The target is a heme-binding protein from Pseudomonadota, possibly a single domain of it: MANEQPDYTVIKKDNEFEIRQYTNFLTATVETEGERDEAIGKGFRILFKYISGENKNKESISMTVPVMQKSTGVNKWNVSFVVPKKFNQQNVPQPDNQSVKIINNSNLKVIVITFSGLFSNENIKENEAKIRNYIKEKGLKIEEPAIYAGYNAPWTLWFLKRNEVLFKLIS

The starting design is a 74-residue minibinder: QLEVFLRLHEEMDELMKRVAKGDSENAEEEFEKLVKKMEKEFAKAGEGDNPFFKKDMKEMREYFEEMVEFKANQ

Predicted structure:
């Protein structure tokens, strides 16, 4: 069964590169500390408890994709789950854990590179370099920092994983 | 071979979703069965000692145990 993901329109596709316009969507977001891979694991565990009933409604919320990660400083990361679109600001279960914030994401237009395999620092660095070269060649304007997205649960064997590096487009 | 792992992973995902909803009946037995199947498939390929596989299986077990414990204390 495929997990829900936020809706988007593909504006342009060029091999592994894609420009997307997302519709508005909510995320459940937590800031965690550590190196990237450690921080995403911490964030995933907190958010998984939220969707599993650690909320004011004691409600099980369907797992979605992707899990997003974005740097907020040295050894600090925002980790986000996409909230299913059946929820809105008025009815989304409120987190019991005060560190978890419900955030509205609007007007998100992105340039994306898709890659498979390990969601490792090395693979991310390699693919980030590729998308930055593409951005430069096409004259695109982006907002820093990169967003990293994983389309599989952390218990997924590495060779089955689908990953992305994204940048928000300014223009 | 890739198809077998995709199927086993679908089963693992479904098991984890069931446990997250509080349905843990026979969950440990089912988890161990899935782990054994994955280990058997890697052993057939001569990859039973692959460090990436060992790491992933350890993480998989940690997540399973944490979720079962979380729901048991709810």
């Amino acid at each position: 069964m495929a997990n829900e993901q936020p809706d988007y329109t593909v504006i342009k596709k060029d091999n592994e590169f894609e420009i997307r316009q997302y519709t508005n969507f909510l995320t459940a977001t937590v800031e965690t500390e550590g190196e990237r891979d450690e921080a995403i694991g911490k964030g995933f565990r907190i958010l998984f408890k939220y969707i599993s009933g650690e909320n004011k409604n004691k409600e099980s919320i369907s797992m979605t994709v992707p899990v997003m990660q974005k740097s907020t400083g040295v050894n600090k990361w925002n980790v986000s789950f996409v909230v299913p679109k059946k929820f809105n600001q008025q009815n989304v279960p409120q987190p019991d854990n005060q560190s978890v914030k419900i955030i509205n994401n609007s007007n998100l237009k992105v340039i994306v590179i898709t890659f498979s395999g390990l969601f490792s620092n090395e693979n991310i660095k390699e693919n980030e370099a590729k998308i930055r070269n593409y951005i430069k060649e096409k004259g695109l304007k982006i907002e820093e920092p990169a967003i990293y997205a994983g389309y599989n649960a952390p218990w997924t064997l590495w060779f089955l994983k689908r990953n992305e590096v994204l940048f928000k487009l300014i223009s | 071979q890739l198809e077998v792992f995709l199927r086993l992973h679908e089963e693992m995902d479904e098991l984890m979703k069931r446990v997250a909803k509080g349905d843990s009946e026979n969950a440990e037995e089912e988890f161990e069965k899935l782990v054994k199947k994955m280990e058997k498939e890697f052993a057939k390929a001569g990859e039973g000692d692959n460090p990436f596989f060992k790491k992933d299986m350890k993480e998989m077990r940690e997540y399973f145990e944490e979720m079962v414990e979380f729901k048991a204390n709810q």

On the target, the site includes a helical stretch carrying Phe44, Arg45, Phe48, Lys49 and Ser52, and a largely hydrophobic segment from Pro154 to Leu160. The binder meets it mainly with its first and third helices. All structures and binding effects here are inferred by computation, and none has been measured. Each variant alters the parent, meaning the best design so far, and substituted residues are always the binder's.

What happens with Phe53 to Leu, Met67 to Phe and Phe70 to Trp? The variant comes out far behind in the prediction. Both new aromatics reach the target's Ser52, but Leu53 keeps only the target's Trp158 and loses Leu157. The binder's Tyr63 also loses its hydrogen bond to the target's Arg45. These losses may outweigh the gains, though no single substitution can be blamed.

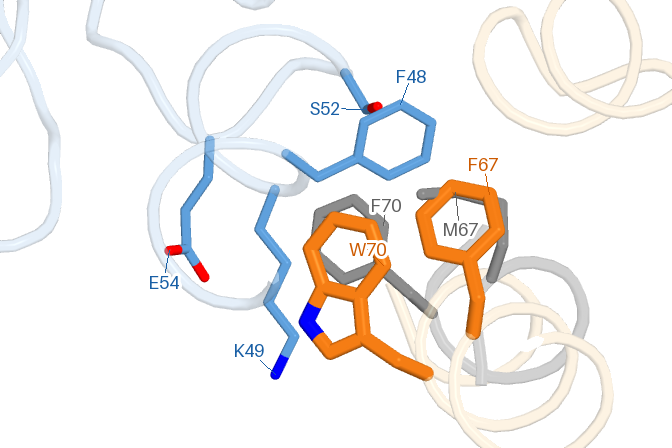
Phe70 to Trp and Met67 to Phe, with old side chains in gray, new ones in orange and the target's Phe48, Lys49, Ser52 and Glu54 in blue. Only one of the repeated predictions is pictured each time, with dashes for its possible hydrogen bonds; the discussion ignores those that don't recur across predictions.

How do Phe5 to Met, Phe42 to Ile, Asp56 to Glu and Tyr63 to Phe fare together? Predicted affinity decreases sharply. Met5 loses the target's Phe159, and Ile42 trades Trp158 for Leu157, while Glu56 preserves the hydrogen bond to the Trp158 backbone. Phe63 gains the target's Phe48 but leaves Pro154 and, lacking a hydroxyl, cannot hydrogen bond to Arg45.

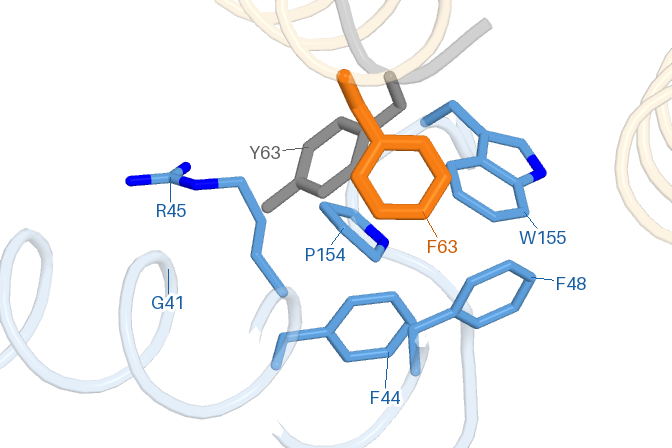
Tyr63 to Phe near the target's Phe44, Arg45, Phe48, Pro154 and Trp155.

What about His9 to Phe, Lys17 to Gln, Lys21 to Arg and Gln74 to His? This variant ranks much lower. His9 hydrogen bonds to the target's backbone at Trp155 and Leu157. Phenylalanine cannot, and it also loses side-chain contact with Leu157. Gln17 retains the bond to the target's Asn3, and positions 21 and 74 are marginal, so position 9 is a plausible suspect.

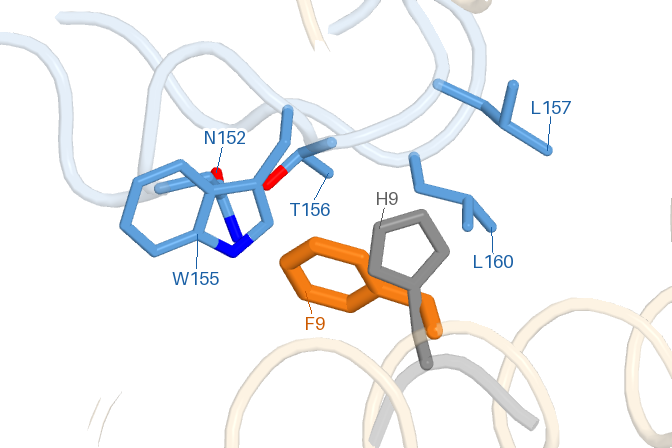
His9 to Phe beside the target's Trp155, Thr156, Leu157 and Leu160.

What does Glu66 to Leu do alone? It is predicted to destabilize the complex severely. Glu66 lies against the target's Arg45 and forms a salt bridge with it. With leucine, the binder cannot be placed reliably, so new contacts are unknown, but the missing negative charge is a likely cause.

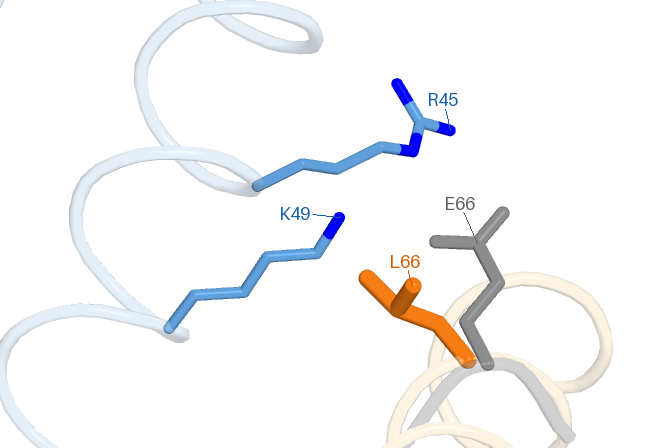
Glu66 to Leu with the target's Arg45 and Lys49.

And Phe53 to Val alone? It is predicted to diminish binding greatly. The phenyl ring spans the target's Leu157 and Trp158, whereas valine only grazes Trp158. The binder's His9 also loses its bond to the Leu157 backbone. Valine seems too short to fill this hydrophobic space.

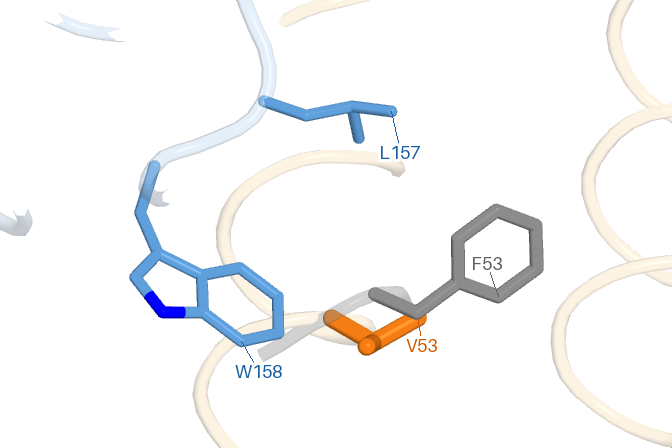
Phe53 to Val beside the target's Leu157 and Trp158.

What follows from Ala20 to Thr? The variant comes out behind in the prediction. Threonine keeps alanine's contact with the target's Phe48 and adds Ser52, so lost contacts are no explanation. Perhaps the branched side chain crowds this spot or sits less comfortably in a helix.

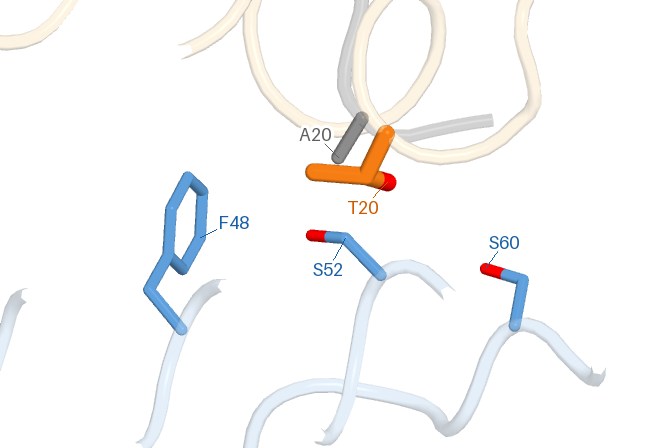
Ala20 to Thr near the target's Phe48, Ser52 and Ser60.

Where do Met12 to Arg, Phe53 to Val and Tyr63 to Phe lead? Predicted affinity decreases. Met12 only brushes the target's Trp155, while Arg12 hydrogen bonds to its backbone and to Thr156. However, the binder's His9 and Asp13 lose their bonds to Trp155, Val53 makes scant contact, and Phe63 again lacks the bond to the target's Arg45. The drop is smaller than with Val53 alone, hinting at some compensation.

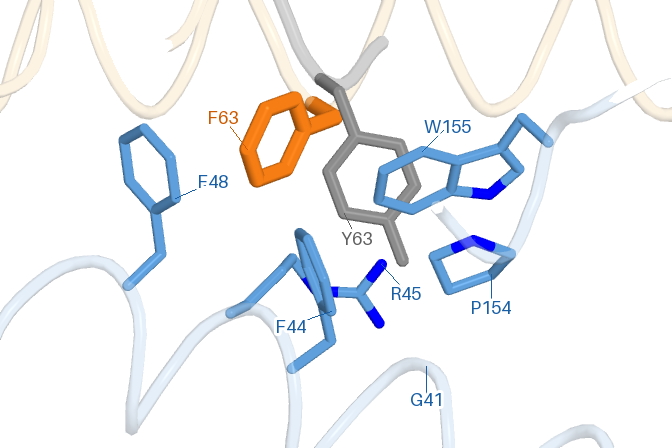
Tyr63 to Phe among the target's Phe44, Arg45, Phe48, Pro154 and Trp155.

What is the effect of Phe52 to Gln? It is predicted to boost binding, and the variant becomes the parent. Glutamine touches the target's Leu118 and Trp158 just as phenylalanine does, so the contacts do not explain the gain. If the position is partly exposed, a flexible polar side chain may suit it better.

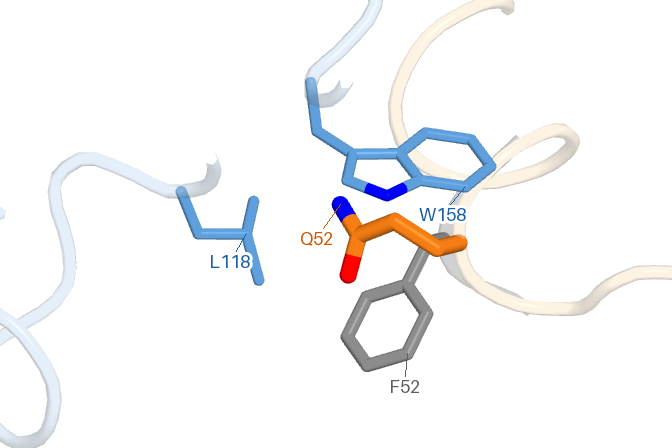
Phe52 to Gln beside the target's Leu118 and Trp158.

How does this parent respond to Ala20 to Pro, Lys21 to Gln and Tyr63 to His? The variant ranks far lower. Gln21 gains a hydrogen bond to the backbone of the target's Ser52, but Pro20 shifts from Phe48 to Ser52 and may distort the binder's first helix. The smaller His63 keeps the target's Phe44 and Trp155 while losing Arg45 and Pro154.

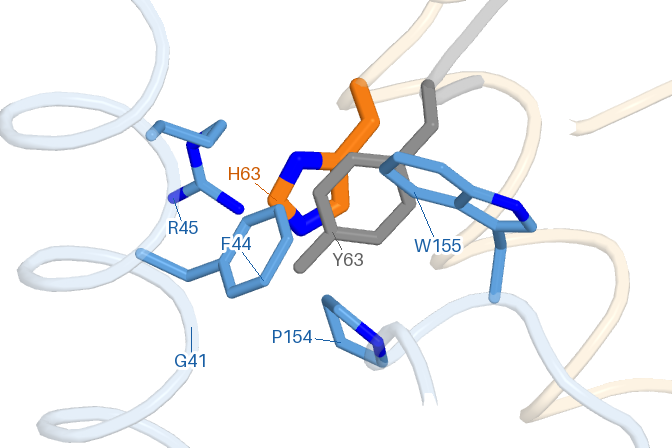
Tyr63 to His near the target's Phe44, Arg45, Pro154 and Trp155.

What comes of Phe53 to His? Predicted affinity decreases steeply. Histidine hydrogen bonds to the target's Trp158 and reaches Phe159, but gives up Leu157, and the binder's Phe42 loses Trp158. Together with the valine result, this suggests that position 53 needs both size and hydrophobicity.

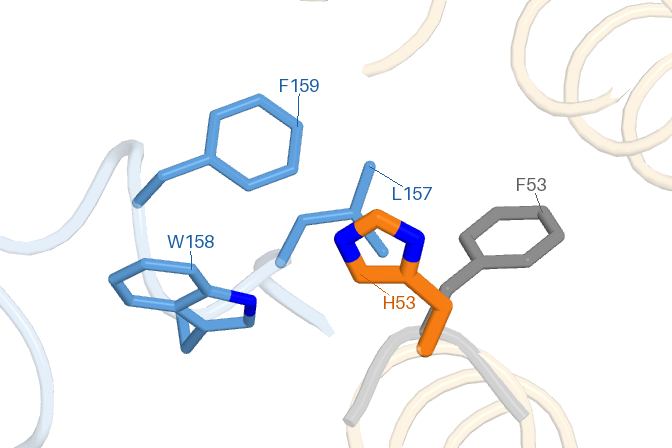
Phe53 to His with the target's Leu157, Trp158 and Phe159.

What about Asp13 to Gln, Asn50 to Arg and Phe70 to Tyr? They are predicted to destabilize the complex strongly. Locally, little seems amiss: Gln13 still bonds to the target's Trp155, Arg50 makes fuller contact with Trp158, and Tyr70 stays against Lys49. Elsewhere, the binder's His9 loses the target's Leu157 and its Leu2 loses Leu160, so the first helix may have shifted.

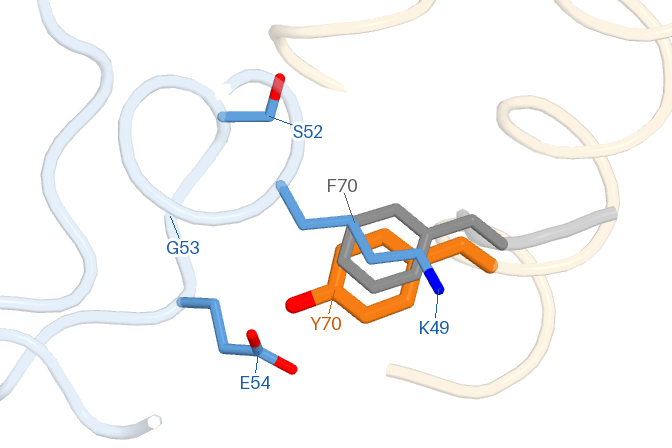
Phe70 to Tyr near the target's Lys49, Ser52, Gly53 and Glu54.

How do Ala20 to Gly, Met67 to Phe and Phe70 to Trp fare? The variant comes out ahead in the prediction, and all three are carried forward. Gly20 eases off the target's Phe48, while Phe67 contacts both Phe48 and Arg45. Trp70 extends from the target's Lys49 to Ser52 and Glu54, hydrogen bonding to the latter, as its indole NH allows. The same aromatic pair ranked far lower alongside Leu53. Keeping Phe53 may matter, or glycine may make room, but Gln52 also differs, so the cause is not isolated.

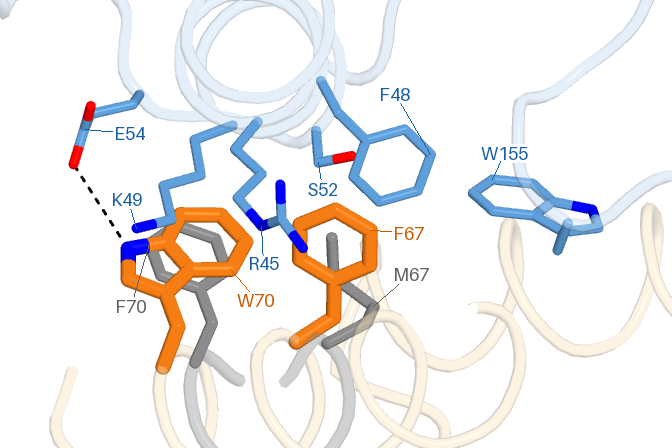
Phe70 to Trp and Met67 to Phe with the target's Arg45, Phe48, Lys49, Ser52, Glu54 and Trp155.

What happens with Phe5 to Tyr, Lys21 to Glu, Met57 to Lys and Met60 to Ile? The set is predicted to diminish binding. Glu21 hydrogen bonds to the target's Ser60, and Ile60 stays on Trp155. But Tyr5, Lys57 and the unchanged His9 all lose touch with the target's Leu157, and the binder's Trp70 loses its bond to Glu54. Loosening around Leu157 may again be costly.

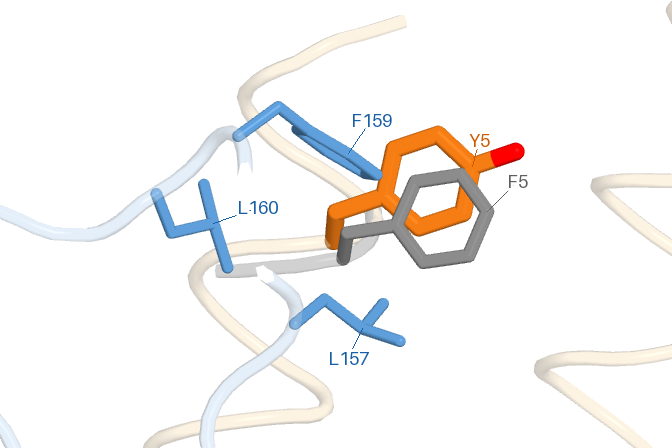
Phe5 to Tyr beside the target's Leu157, Phe159 and Leu160.

And His9 to Met, Lys21 to Arg, Asn26 to Gly and Glu59 to Thr? This variant ranks higher and becomes the parent. Met9 gives up the backbone hydrogen bond yet keeps the target's Thr156, Leu157 and Leu160. Arg21 stays against the target's Ser60, Gly26 has no lasting target contact, and Thr59 skims Pro154 and Trp155. Credit cannot be assigned, but the bond at position 9 appears dispensable. Flexible methionine may fit against Leu157 where phenylalanine does not.

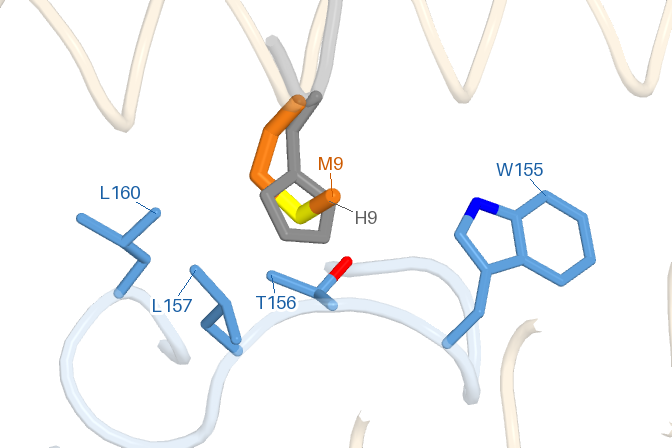
His9 to Met near the target's Trp155, Thr156, Leu157 and Leu160.

What follows from Leu2 to Tyr, Phe5 to Glu, Met16 to Arg and Lys71 to Tyr? Predicted affinity decreases heavily, and no dependable binding arrangement emerges. In the parent, Leu2, Phe5 and Met16 together cover the target's Trp155, Leu157, Phe159 and Leu160, while Lys71 is peripheral. Putting charges against that hydrophobic surface is a likely problem.

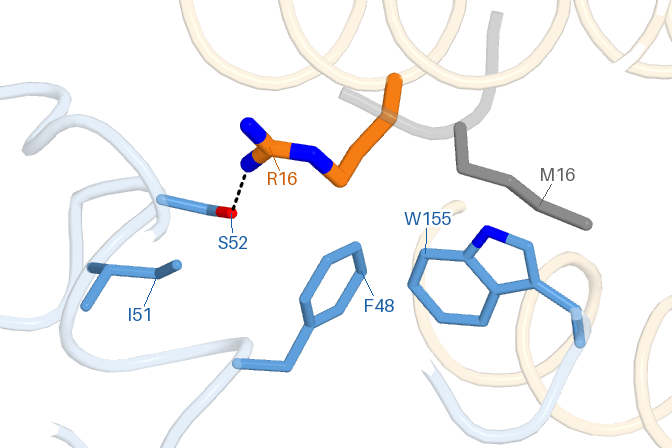
Met16 to Arg near the target's Phe48, Ile51, Ser52 and Trp155.

The best design therefore carries Met9, Gly20, Arg21, Gly26, Gln52, Thr59, Phe67 and Trp70. It ranks far higher than the start, and its interface is predicted with confidence: QLEVFLRLMEEMDELMKRVGRGDSEGAEEEFEKLVKKMEKEFAKAGEGDNPQFKKDMKTMREYFEEFVEWKANQ

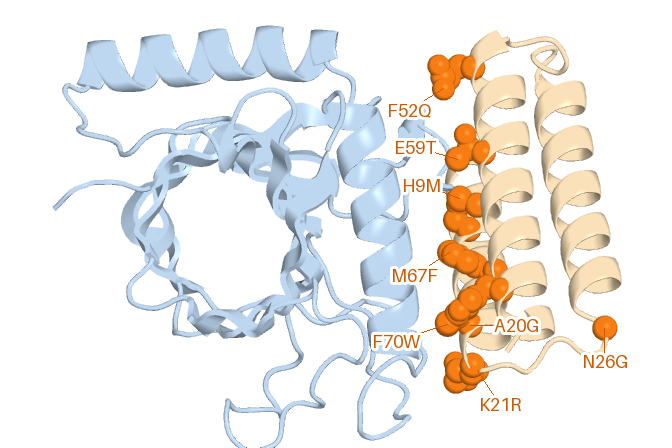
The final complex, with the target in pale blue, the binder in pale orange and side chains that differ from the start as orange spheres.

The predictions favor hydrophobic cover for the target's Trp155 to Leu160, supplied by the binder's Leu2, Phe5, Leu6, Met9, Met16, Phe42, Phe53 and Met60. Binder Asp13 and Asp56 add hydrogen bonds to the target's Trp155 and Trp158 backbone, respectively, and glutamine is preferred to phenylalanine at binder position 52. On the helical side, they favor an acidic Glu66 and the hydroxyl-bearing Tyr63 against the target's Arg45. They also favor, as a group, a tiny residue at binder position 20, Phe67 against the target's Phe48, and Trp70 reaching from Lys49 to Glu54.

Single substitutions argue against a small or polar residue at binder position 53, leucine at 66 and threonine at 20. Combined ones suggest, less firmly, avoiding charges against the hydrophobic segment, replacement of Tyr63, and changes that loosen contact with the target's Leu157.